# Tuning an antibody against a cold-shock domain protein

The target was a cold-shock domain protein: MAAGTVKWFNAEKGFGFIEQDGGGADVFAHYSNIAAQGFRELLEGQKVNFDIAQGQKGPTAENIVPA

The starting antibody Fv was: VH: QVQLVQSGGEVKKPGASVKVSCKASGYTLTDVVISWVRQAPGQGLEWMGWIIYRGPPPKYAQKVQGRVSMTIDTHTSTANMELRSLRSDDTAVYYCAKEELYVEPDDDNYGLDVWGQGTTVTVSS VL: DVVMTQSPLSLPVTLGQPASISCRSSQSLLDSNGNTYLSWFQQRPGQSPRRLIYKASNRASGVPDRFSGSGSGTDFTLKISRVEAEDVGVYYCMQDLESPFTFGGGTKVEIK

Computed backbone of the complex, before any changes:
Amino acid sequence: MAAGTVKWFNAEKGFGFIEQDGGGADVFAHYSNIAAQGFRELLEGQKVNFDIAQGQKGPTAENIVPA
Amino acid sequence: QVQLVQSGGEVKKPGASVKVSCKASGYTLTDVVISWVRQAPGQGLEWMGWIIYRGPPPKYAQKVQGRVSMTIDTHTSTANMELRSLRSDDTAVYYCAKEELYVEPDDDNYGLDVWGQGTTVTVSS
Amino acid sequence: DVVMTQSPLSLPVTLGQPASISCRSSQSLLDSNGNTYLSWFQQRPGQSPRRLIYKASNRASGVPDRFSGSGSGTDFTLKISRVEAEDVGVYYCMQDLESPFTFGGGTKVEIK
Repeated sequence: MAAGTVKWFNAEKGFGFIEQDGGGADVFAHYSNIAAQGFRELLEGQKVNFDIAQGQKGPTAENIVPA
Repeated sequence: QVQLVQSGGEVKKPGASVKVSCKASGYTLTDVVISWVRQAPGQGLEWMGWIIYRGPPPKYAQKVQGRVSMTIDTHTSTANMELRSLRSDDTAVYYCAKEELYVEPDDDNYGLDVWGQGTTVTVSS
Repeated sequence: DVVMTQSPLSLPVTLGQPASISCRSSQSLLDSNGNTYLSWFQQRPGQSPRRLIYKASNRASGVPDRFSGSGSGTDFTLKISRVEAEDVGVYYCMQDLESPFTFGGGTKVEIK
């Protein structure tokens, strides 16, 4: 379980990046990994908790929930 | 390299439906935006919509909203576009085109970088 | 919707001479990260479109260096420094800042 802040999110295309608390590489956030019901989007500056997995292009956030 | 190969041309009557397929080779359709673009005879390019695998619902241009459906099957690496209730002004060449969902700063895979060869759909009585 | 206006509609050119094509958007194509969502495409007779320029000024891989893009905000230009016979076709600008993606009306380049 990691924590971070949404750096930016493109709601039309359903992707963005999370800046990790404590540093490290930005983590890719995909629409399909957002666990909230109803509104599957993230907002710039939103605090989130997530699991880090390894994707083909670097670290990917899974099970993204509001902190 | 990446290629998009489309299904063959079709002749249809008004009121019918057409399904155009777009098969990717050398690439999976999991991290791309697939757009469909059409071109009526002697006319310019018209964007019809896009689909993103497991992304938000497909986005359709207003002119075709309600008559078009787009899908991606990652198992067969195929995108499909279906246009229903065909009219004579739907006569066009239909292209699929891809762009990466996101792009590394030094990569050049921006903005509809790969296009299919086109599928001619003719709607006539 | 973002309206893309190209000029001229037809551009007859002498071989070896420069050509210039203009594209204007109804709103800025610049995002908050400094990226400009403007691409140029070439469509040779009977072929599908081919991307020439992305992000207003970056030449796509395999595109000859006689093609260049410039501009910012709402005004963009595609230049061919020395037109060759293979450059005959229709050229389109496109914005992909926001849906729906929209194209300019096209510029037909011909050798006179």

All structures and shifts in binding described here were computed, and none was checked by experiment.

## HC CDR3 and the aromatic strands

Trial 1 made R54L/L101M/E104Q in the heavy chain (HC; the light chain is LC, each numbered sequentially). HC Arg54 had grazed target His30, Tyr31 and Ser32, HC Leu101 had rested on target Phe15, and HC Glu104 had no lasting partner. The variant scored above the start and became the current lead. HC Leu54 stayed peripheral, but HC Met101 spread across target Phe15, Phe28 and His30, while HC Gln104 lay against target Phe17 and hydrogen-bonded to Lys7 and Asp26. Flexible methionine may have fitted the rings better, and a neutral amide probably suited the nearby aspartate, though no mutation was tested alone.

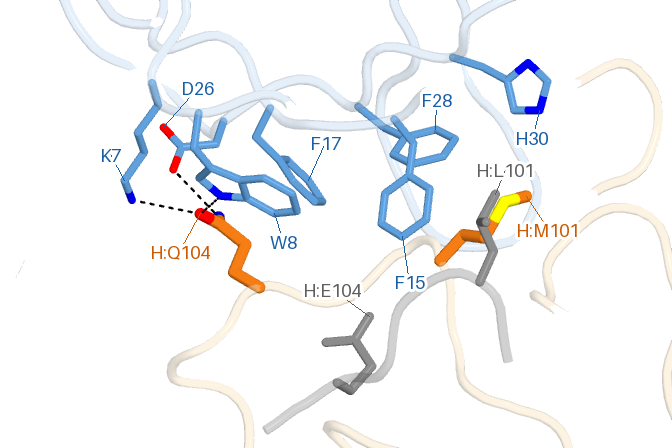
HC L101M/E104Q is shown with old side chains gray, new ones orange, and target residues, including Lys7, Phe15, Asp26 and Phe28, blue. Here and below, any dashes link polar atoms that lie close in one sampled model; the text counts only contacts that most of the models share.

Trial 2 tried HC Y102L/P105R. The tyrosine had nestled among target Phe17, Phe28 and Lys57 through Pro59, and the proline against target Trp8. This pair scored far below the current lead. No reliable bound structure emerged, so lost packing was only a plausible explanation.

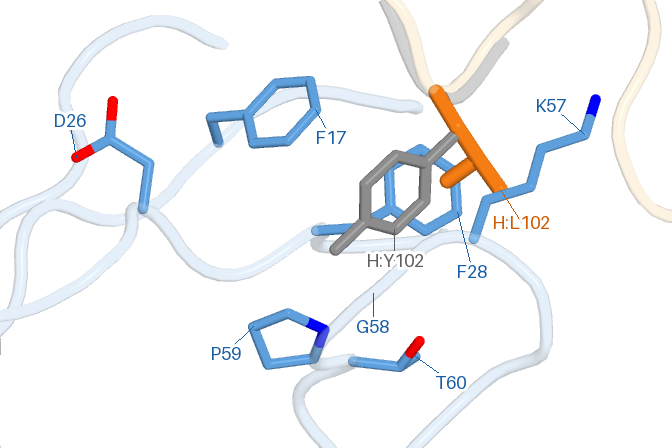
HC Y102L is shown beside target Phe17, Phe28 and Lys57.

In trial 3, HC M101L/Q104E/Y110W reverted the methionine on target Phe15 and the glutamine by target Asp26, and replaced a tyrosine with no steady contact. It heavily underperformed in silico, with no convincing placement on the target. The reversions may have undone the earlier gain.

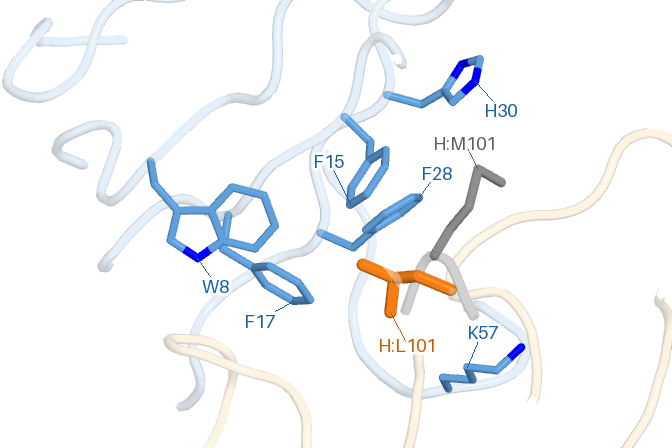
HC M101L is shown near target Phe15, Phe28 and His30.

Trial 4, HC L54G/Q104E, changed the leucine skimming target His30 and the glutamine bonded to target Lys7 and Asp26. The result scored far below the current lead, its binding geometry uncertain. A second loss involving HC Glu104 suggested repulsion from target Asp26.

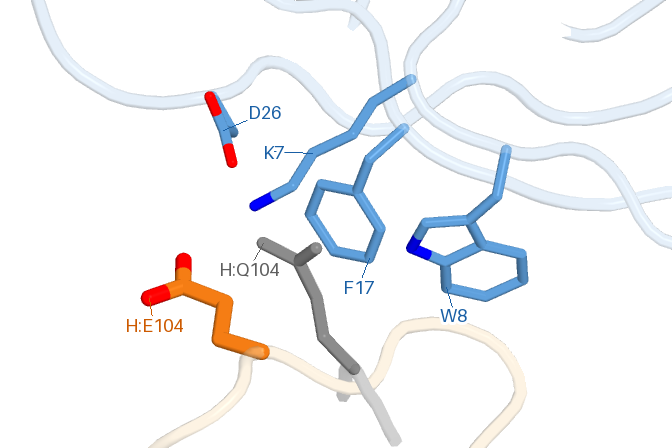
HC Q104E is overlaid on the earlier pose near target Lys7 and Asp26.

## Around the target's Glu12 and Lys57 loops

Trial 5 paired HC Y102F with LC S99L. The tyrosine had hydrogen-bonded to the target's Pro59 backbone, and the serine to target Glu12. The variant underperformed in silico. HC Phe102 still met target Phe28 and Lys57, but both hydrogen bonds vanished, as did a salt bridge from HC Lys59 to target Glu12. Pressing the greasy LC Leu99 against that carboxylate may have been costly.

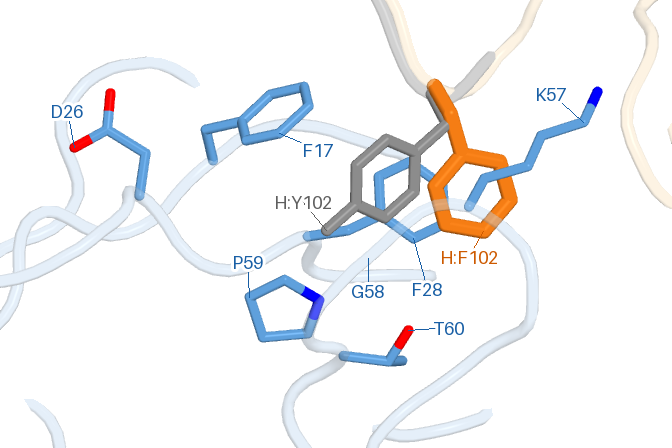
HC Y102F is shown with target Phe28, Lys57 and Pro59.

HC Y27W and LC S99R made up trial 6, replacing hydrogen-bond partners of target Lys57 and Glu12, respectively. Together they scored below the current lead. The tryptophan found no stable contact, and the arginine only brushed target Glu12 despite its complementary charge. Both may have been too bulky.

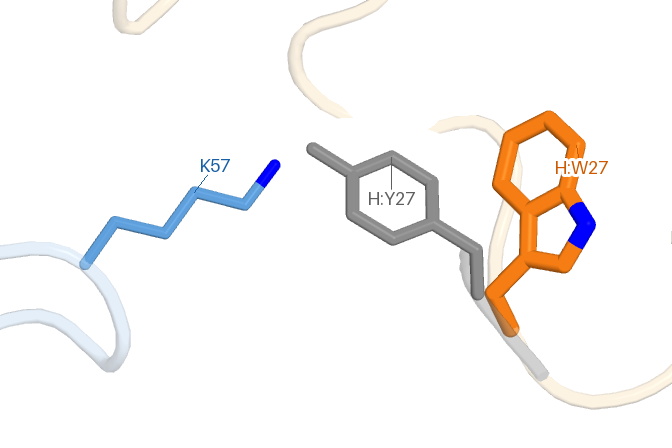
HC Y27W is shown with target Lys57.

Trial 7 combined HC G55R/V103G with LC S99N. The glycine had grazed target His30 and Tyr31, the valine had skimmed target Trp8 and Phe17, and the serine had bonded to target Glu12. This design scored below the current lead. Yet HC Arg55 hydrogen-bonded to the target backbone at Ala11 and Glu12, and LC Asn99 kept the serine's partner. With some packing lost elsewhere, the contacts gave no clear explanation.

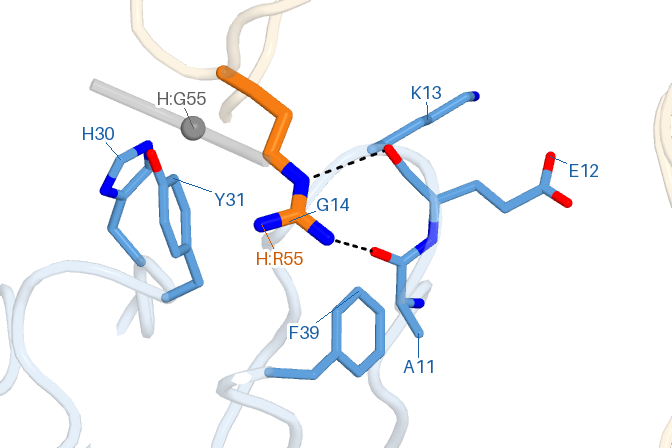
HC G55R is shown near target Ala11, Glu12, Lys13 and Tyr31.

## HC CDR2 and the target's Lys13

Trial 8 introduced HC I52M/V103P, where isoleucine had leaned on target Lys13 and valine had lightly touched target Trp8 and Phe17. It underperformed badly in silico and yielded no trustworthy complex. Proline may have distorted CDR3, or methionine may have fitted poorly against the lysine.

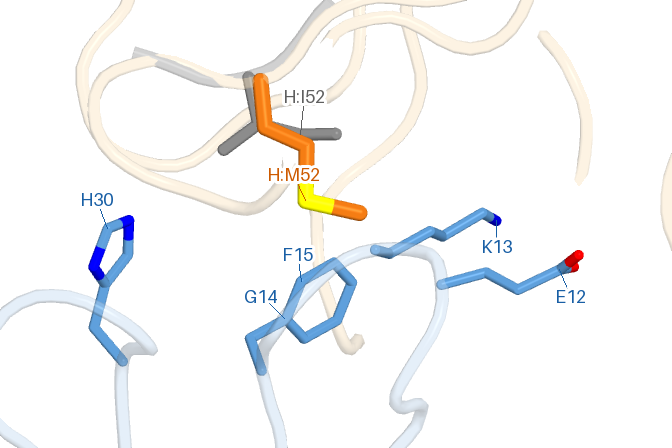
HC I52M is overlaid on the earlier pose near target Lys13 and Phe15.

In trial 9, HC D31Y/G55T altered an aspartate that had grazed target Lys57 and a glycine loosely adjoining target His30 and Tyr31. The pair outperformed the current lead in silico and was carried forward. HC Tyr31 lay against target Gln56 and Lys57. HC Thr55 hydrogen-bonded to the target's His30 and Lys13 backbone and touched its Tyr31. Both mutations turned marginal contacts into steady ones, so either could have helped.

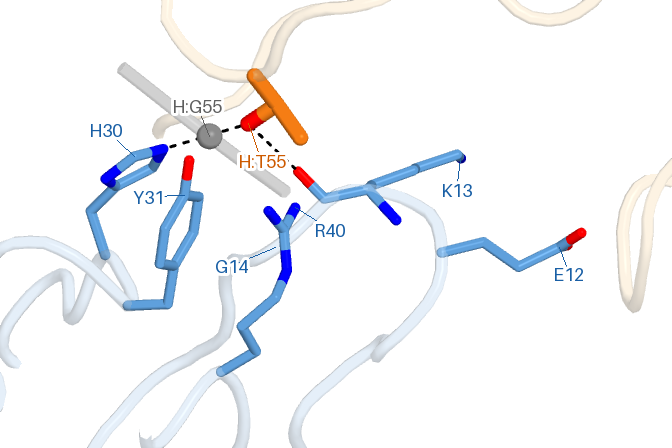
HC G55T is shown among target Lys13, His30 and Tyr31.

Trial 10, HC W50Y/I52M, changed two residues resting on target Lys13, with the tryptophan also covering Glu12. It scored far below the current lead. No dependable pose resulted, but the original shapes may have been needed to cradle the lysine's hydrocarbon stem.

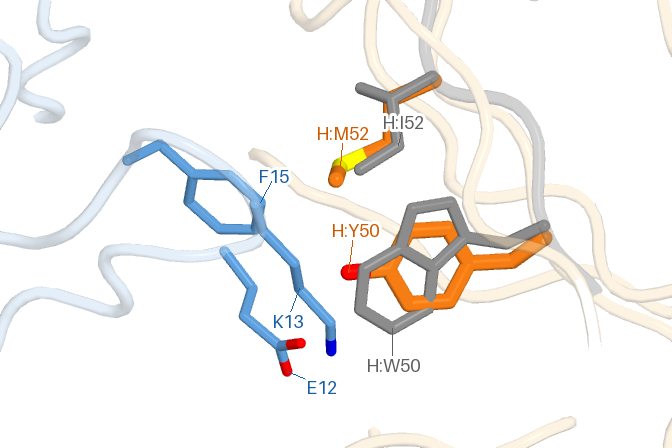
HC W50Y/I52M is overlaid on the earlier pose beside target Glu12, Lys13 and Phe15.

## HC positions 31 and 102 beside the target's Lys57

Trial 11 joined HC Y102I to LC S99A. The tyrosine had contacted target Phe28, Lys57 and Gly58 and hydrogen-bonded to Thr60, while the serine had held target Glu12. In silico, the variant underperformed by a wide margin. HC Ile102 touched target Phe17, Phe28 and Lys57 but missed Gly58 and Thr60, and LC Ala99 kept only a backbone hydrogen bond. A branched side chain was perhaps a poor substitute for a flat ring.

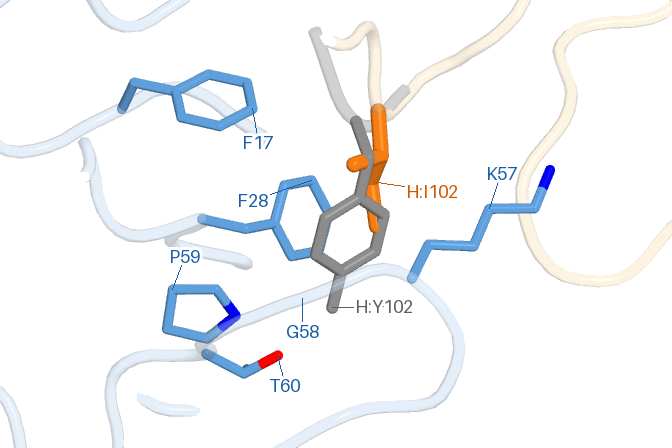
HC Y102I is shown with target Phe17, Phe28, Lys57 and Thr60.

HC Y31N/Y102M, in trial 12, replaced both tyrosines resting on target Lys57. The design scored far below the current lead and could not be placed reliably. Removing both rings probably left that target loop with too little support.

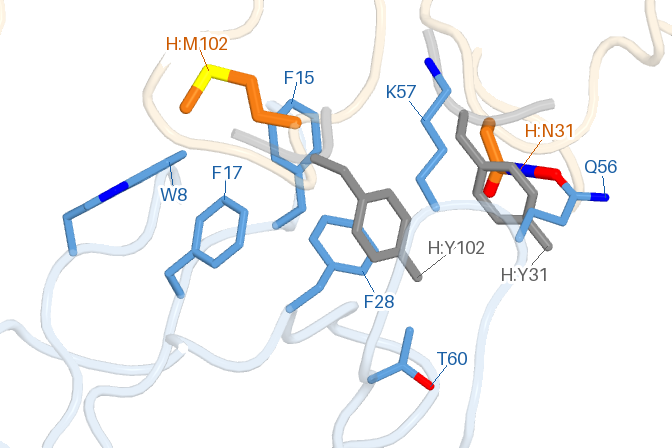
HC Y31N/Y102M is shown near target Phe28, Gln56 and Lys57.

Trial 13 made HC Y31R/V33Y and LC L97I. The tyrosine had covered target Gln56 and Lys57, the valine had brushed target Lys13 and Phe15, and the leucine had grazed target Asn10. The combination scored far below the current lead, leaving the pose unresolved. Arginine may have repelled target Lys57, or the new tyrosine may have crowded the interface.

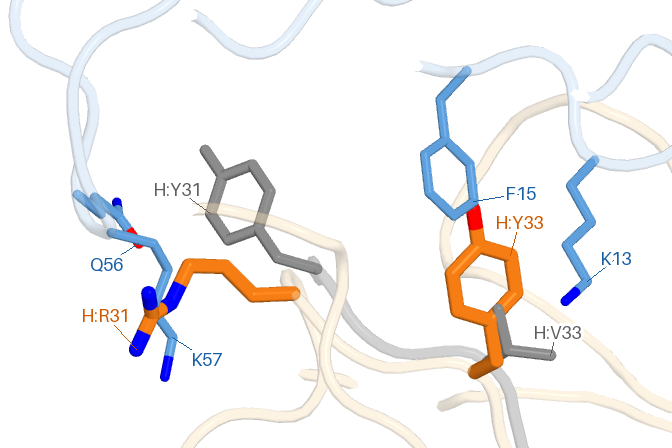
HC Y31R/V33Y is overlaid on the earlier pose with target Lys13, Phe15, Gln56 and Lys57.

Trial 14 coupled HC Y102F with LC N33S. The tyrosine had hydrogen-bonded to target Thr60, and the asparagine to the target's Glu44 and Lys7 backbone. This variant scored above the current lead and replaced it. HC Phe102 retained packing against target Phe28, Lys57 and Gly58, while LC Ser33 only skimmed target Glu44. HC Gln104 gained hydrogen bonds to target Lys7 and Trp8, possibly offsetting those lost. The tyrosine hydroxyl thus looked dispensable, casting suspicion on LC S99L in trial 5, although the backgrounds differed.

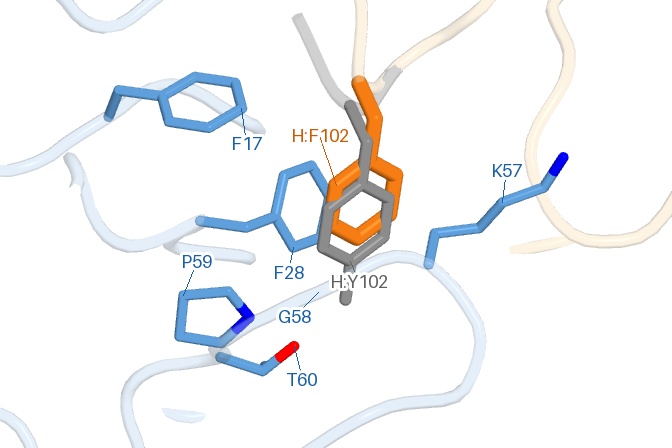
HC Y102F is shown beside target Phe28, Lys57, Gly58 and Thr60.

In trial 15, HC Y31F and LC F101N changed the tyrosine on target Gln56 and Lys57 and a phenylalanine just reaching target Lys13. They underperformed sharply in silico. HC Phe31 kept both partners, but LC Asn101 made no steady contact, and HC Phe102 lost target Gly58 while HC Gln104 lost a bond to target Lys7. The LC ring may have braced neighboring loops, though a role for the HC Tyr31 hydroxyl remained possible.

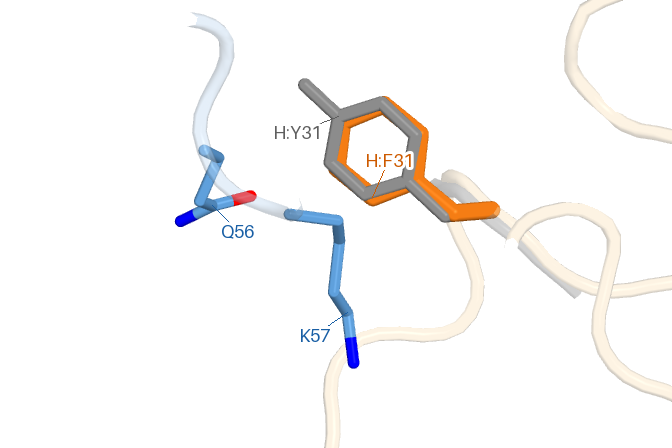
HC Y31F is shown with target Gln56 and Lys57.

## HC CDR3 from the target's Phe28 to its Lys7

Trial 16 tested HC I52F/F102L/D106E. The isoleucine had touched target Lys13, the phenylalanine had met target Phe28, Lys57 and Gly58, and the aspartate had formed a salt bridge with target Lys7. The trio scored far below the current lead. Without a credible pose the cause stayed open, but the result echoed earlier losses on replacing HC Ile52 or removing the ring at HC position 102.

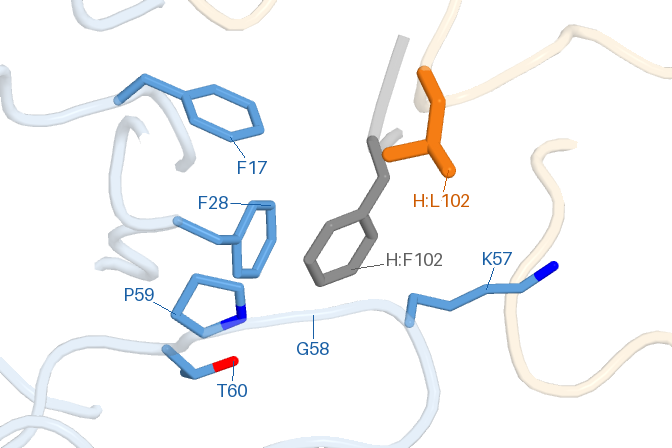
HC F102L is overlaid on the earlier pose near target Phe28, Lys57 and Gly58.

Trial 17, HC F102N/D106N, put amides in place of that same ring and the acid paired with target Lys7. It greatly underperformed in silico. HC Asn102 touched only target Phe28, and HC Asn106 had no lasting partner. Reduced packing and the broken salt bridge could both have contributed.

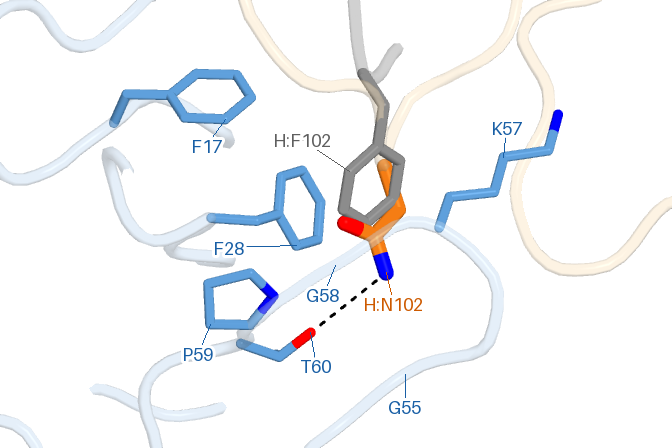
HC F102N is shown with target Phe28, Lys57 and Gly58.

## The whole interface

The best design came from trial 14 and scored far above the start. It carried HC D31Y/R54L/G55T/L101M/Y102F/E104Q and LC N33S: VH: QVQLVQSGGEVKKPGASVKVSCKASGYTLTYVVISWVRQAPGQGLEWMGWIIYLTPPPKYAQKVQGRVSMTIDTHTSTANMELRSLRSDDTAVYYCAKEEMFVQPDDDNYGLDVWGQGTTVTVSS VL: DVVMTQSPLSLPVTLGQPASISCRSSQSLLDSSGNTYLSWFQQRPGQSPRRLIYKASNRASGVPDRFSGSGSGTDFTLKISRVEAEDVGVYYCMQDLESPFTFGGGTKVEIK

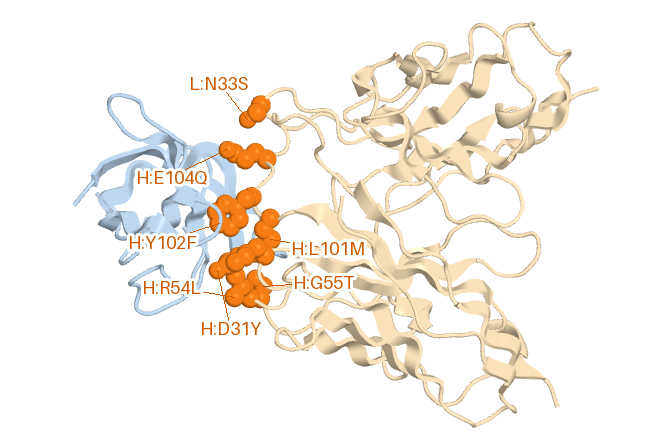
The final complex is shown with the target pale blue, the binder pale orange, and side chains differing from the start as orange spheres.

On the target's aromatic strands, the predictions favored hydrophobic packing edged with polar contacts. That meant flexible HC Met101 on target Phe15 and Phe28, an aromatic ring at HC position 102, HC Pro105 on target Trp8, neutral HC Gln104 beside target Asp26, and acidic HC Asp106 facing target Lys7.

At the target's loops, they favored HC Tyr31 against target Gln56 and Lys57, with HC Trp50, Ile52 and the small, polar Thr55 around target Lys13. HC Glu99 balanced that lysine's charge, while HC Lys59 and LC Ser99 held target Glu12.

The predictions argued against a nonaromatic residue at HC position 102, glutamate at HC position 104, and replacing HC Tyr31, HC Ile52, HC Asp106 or LC Ser99. Because mutations always came in groups, these were recurring patterns rather than isolated effects.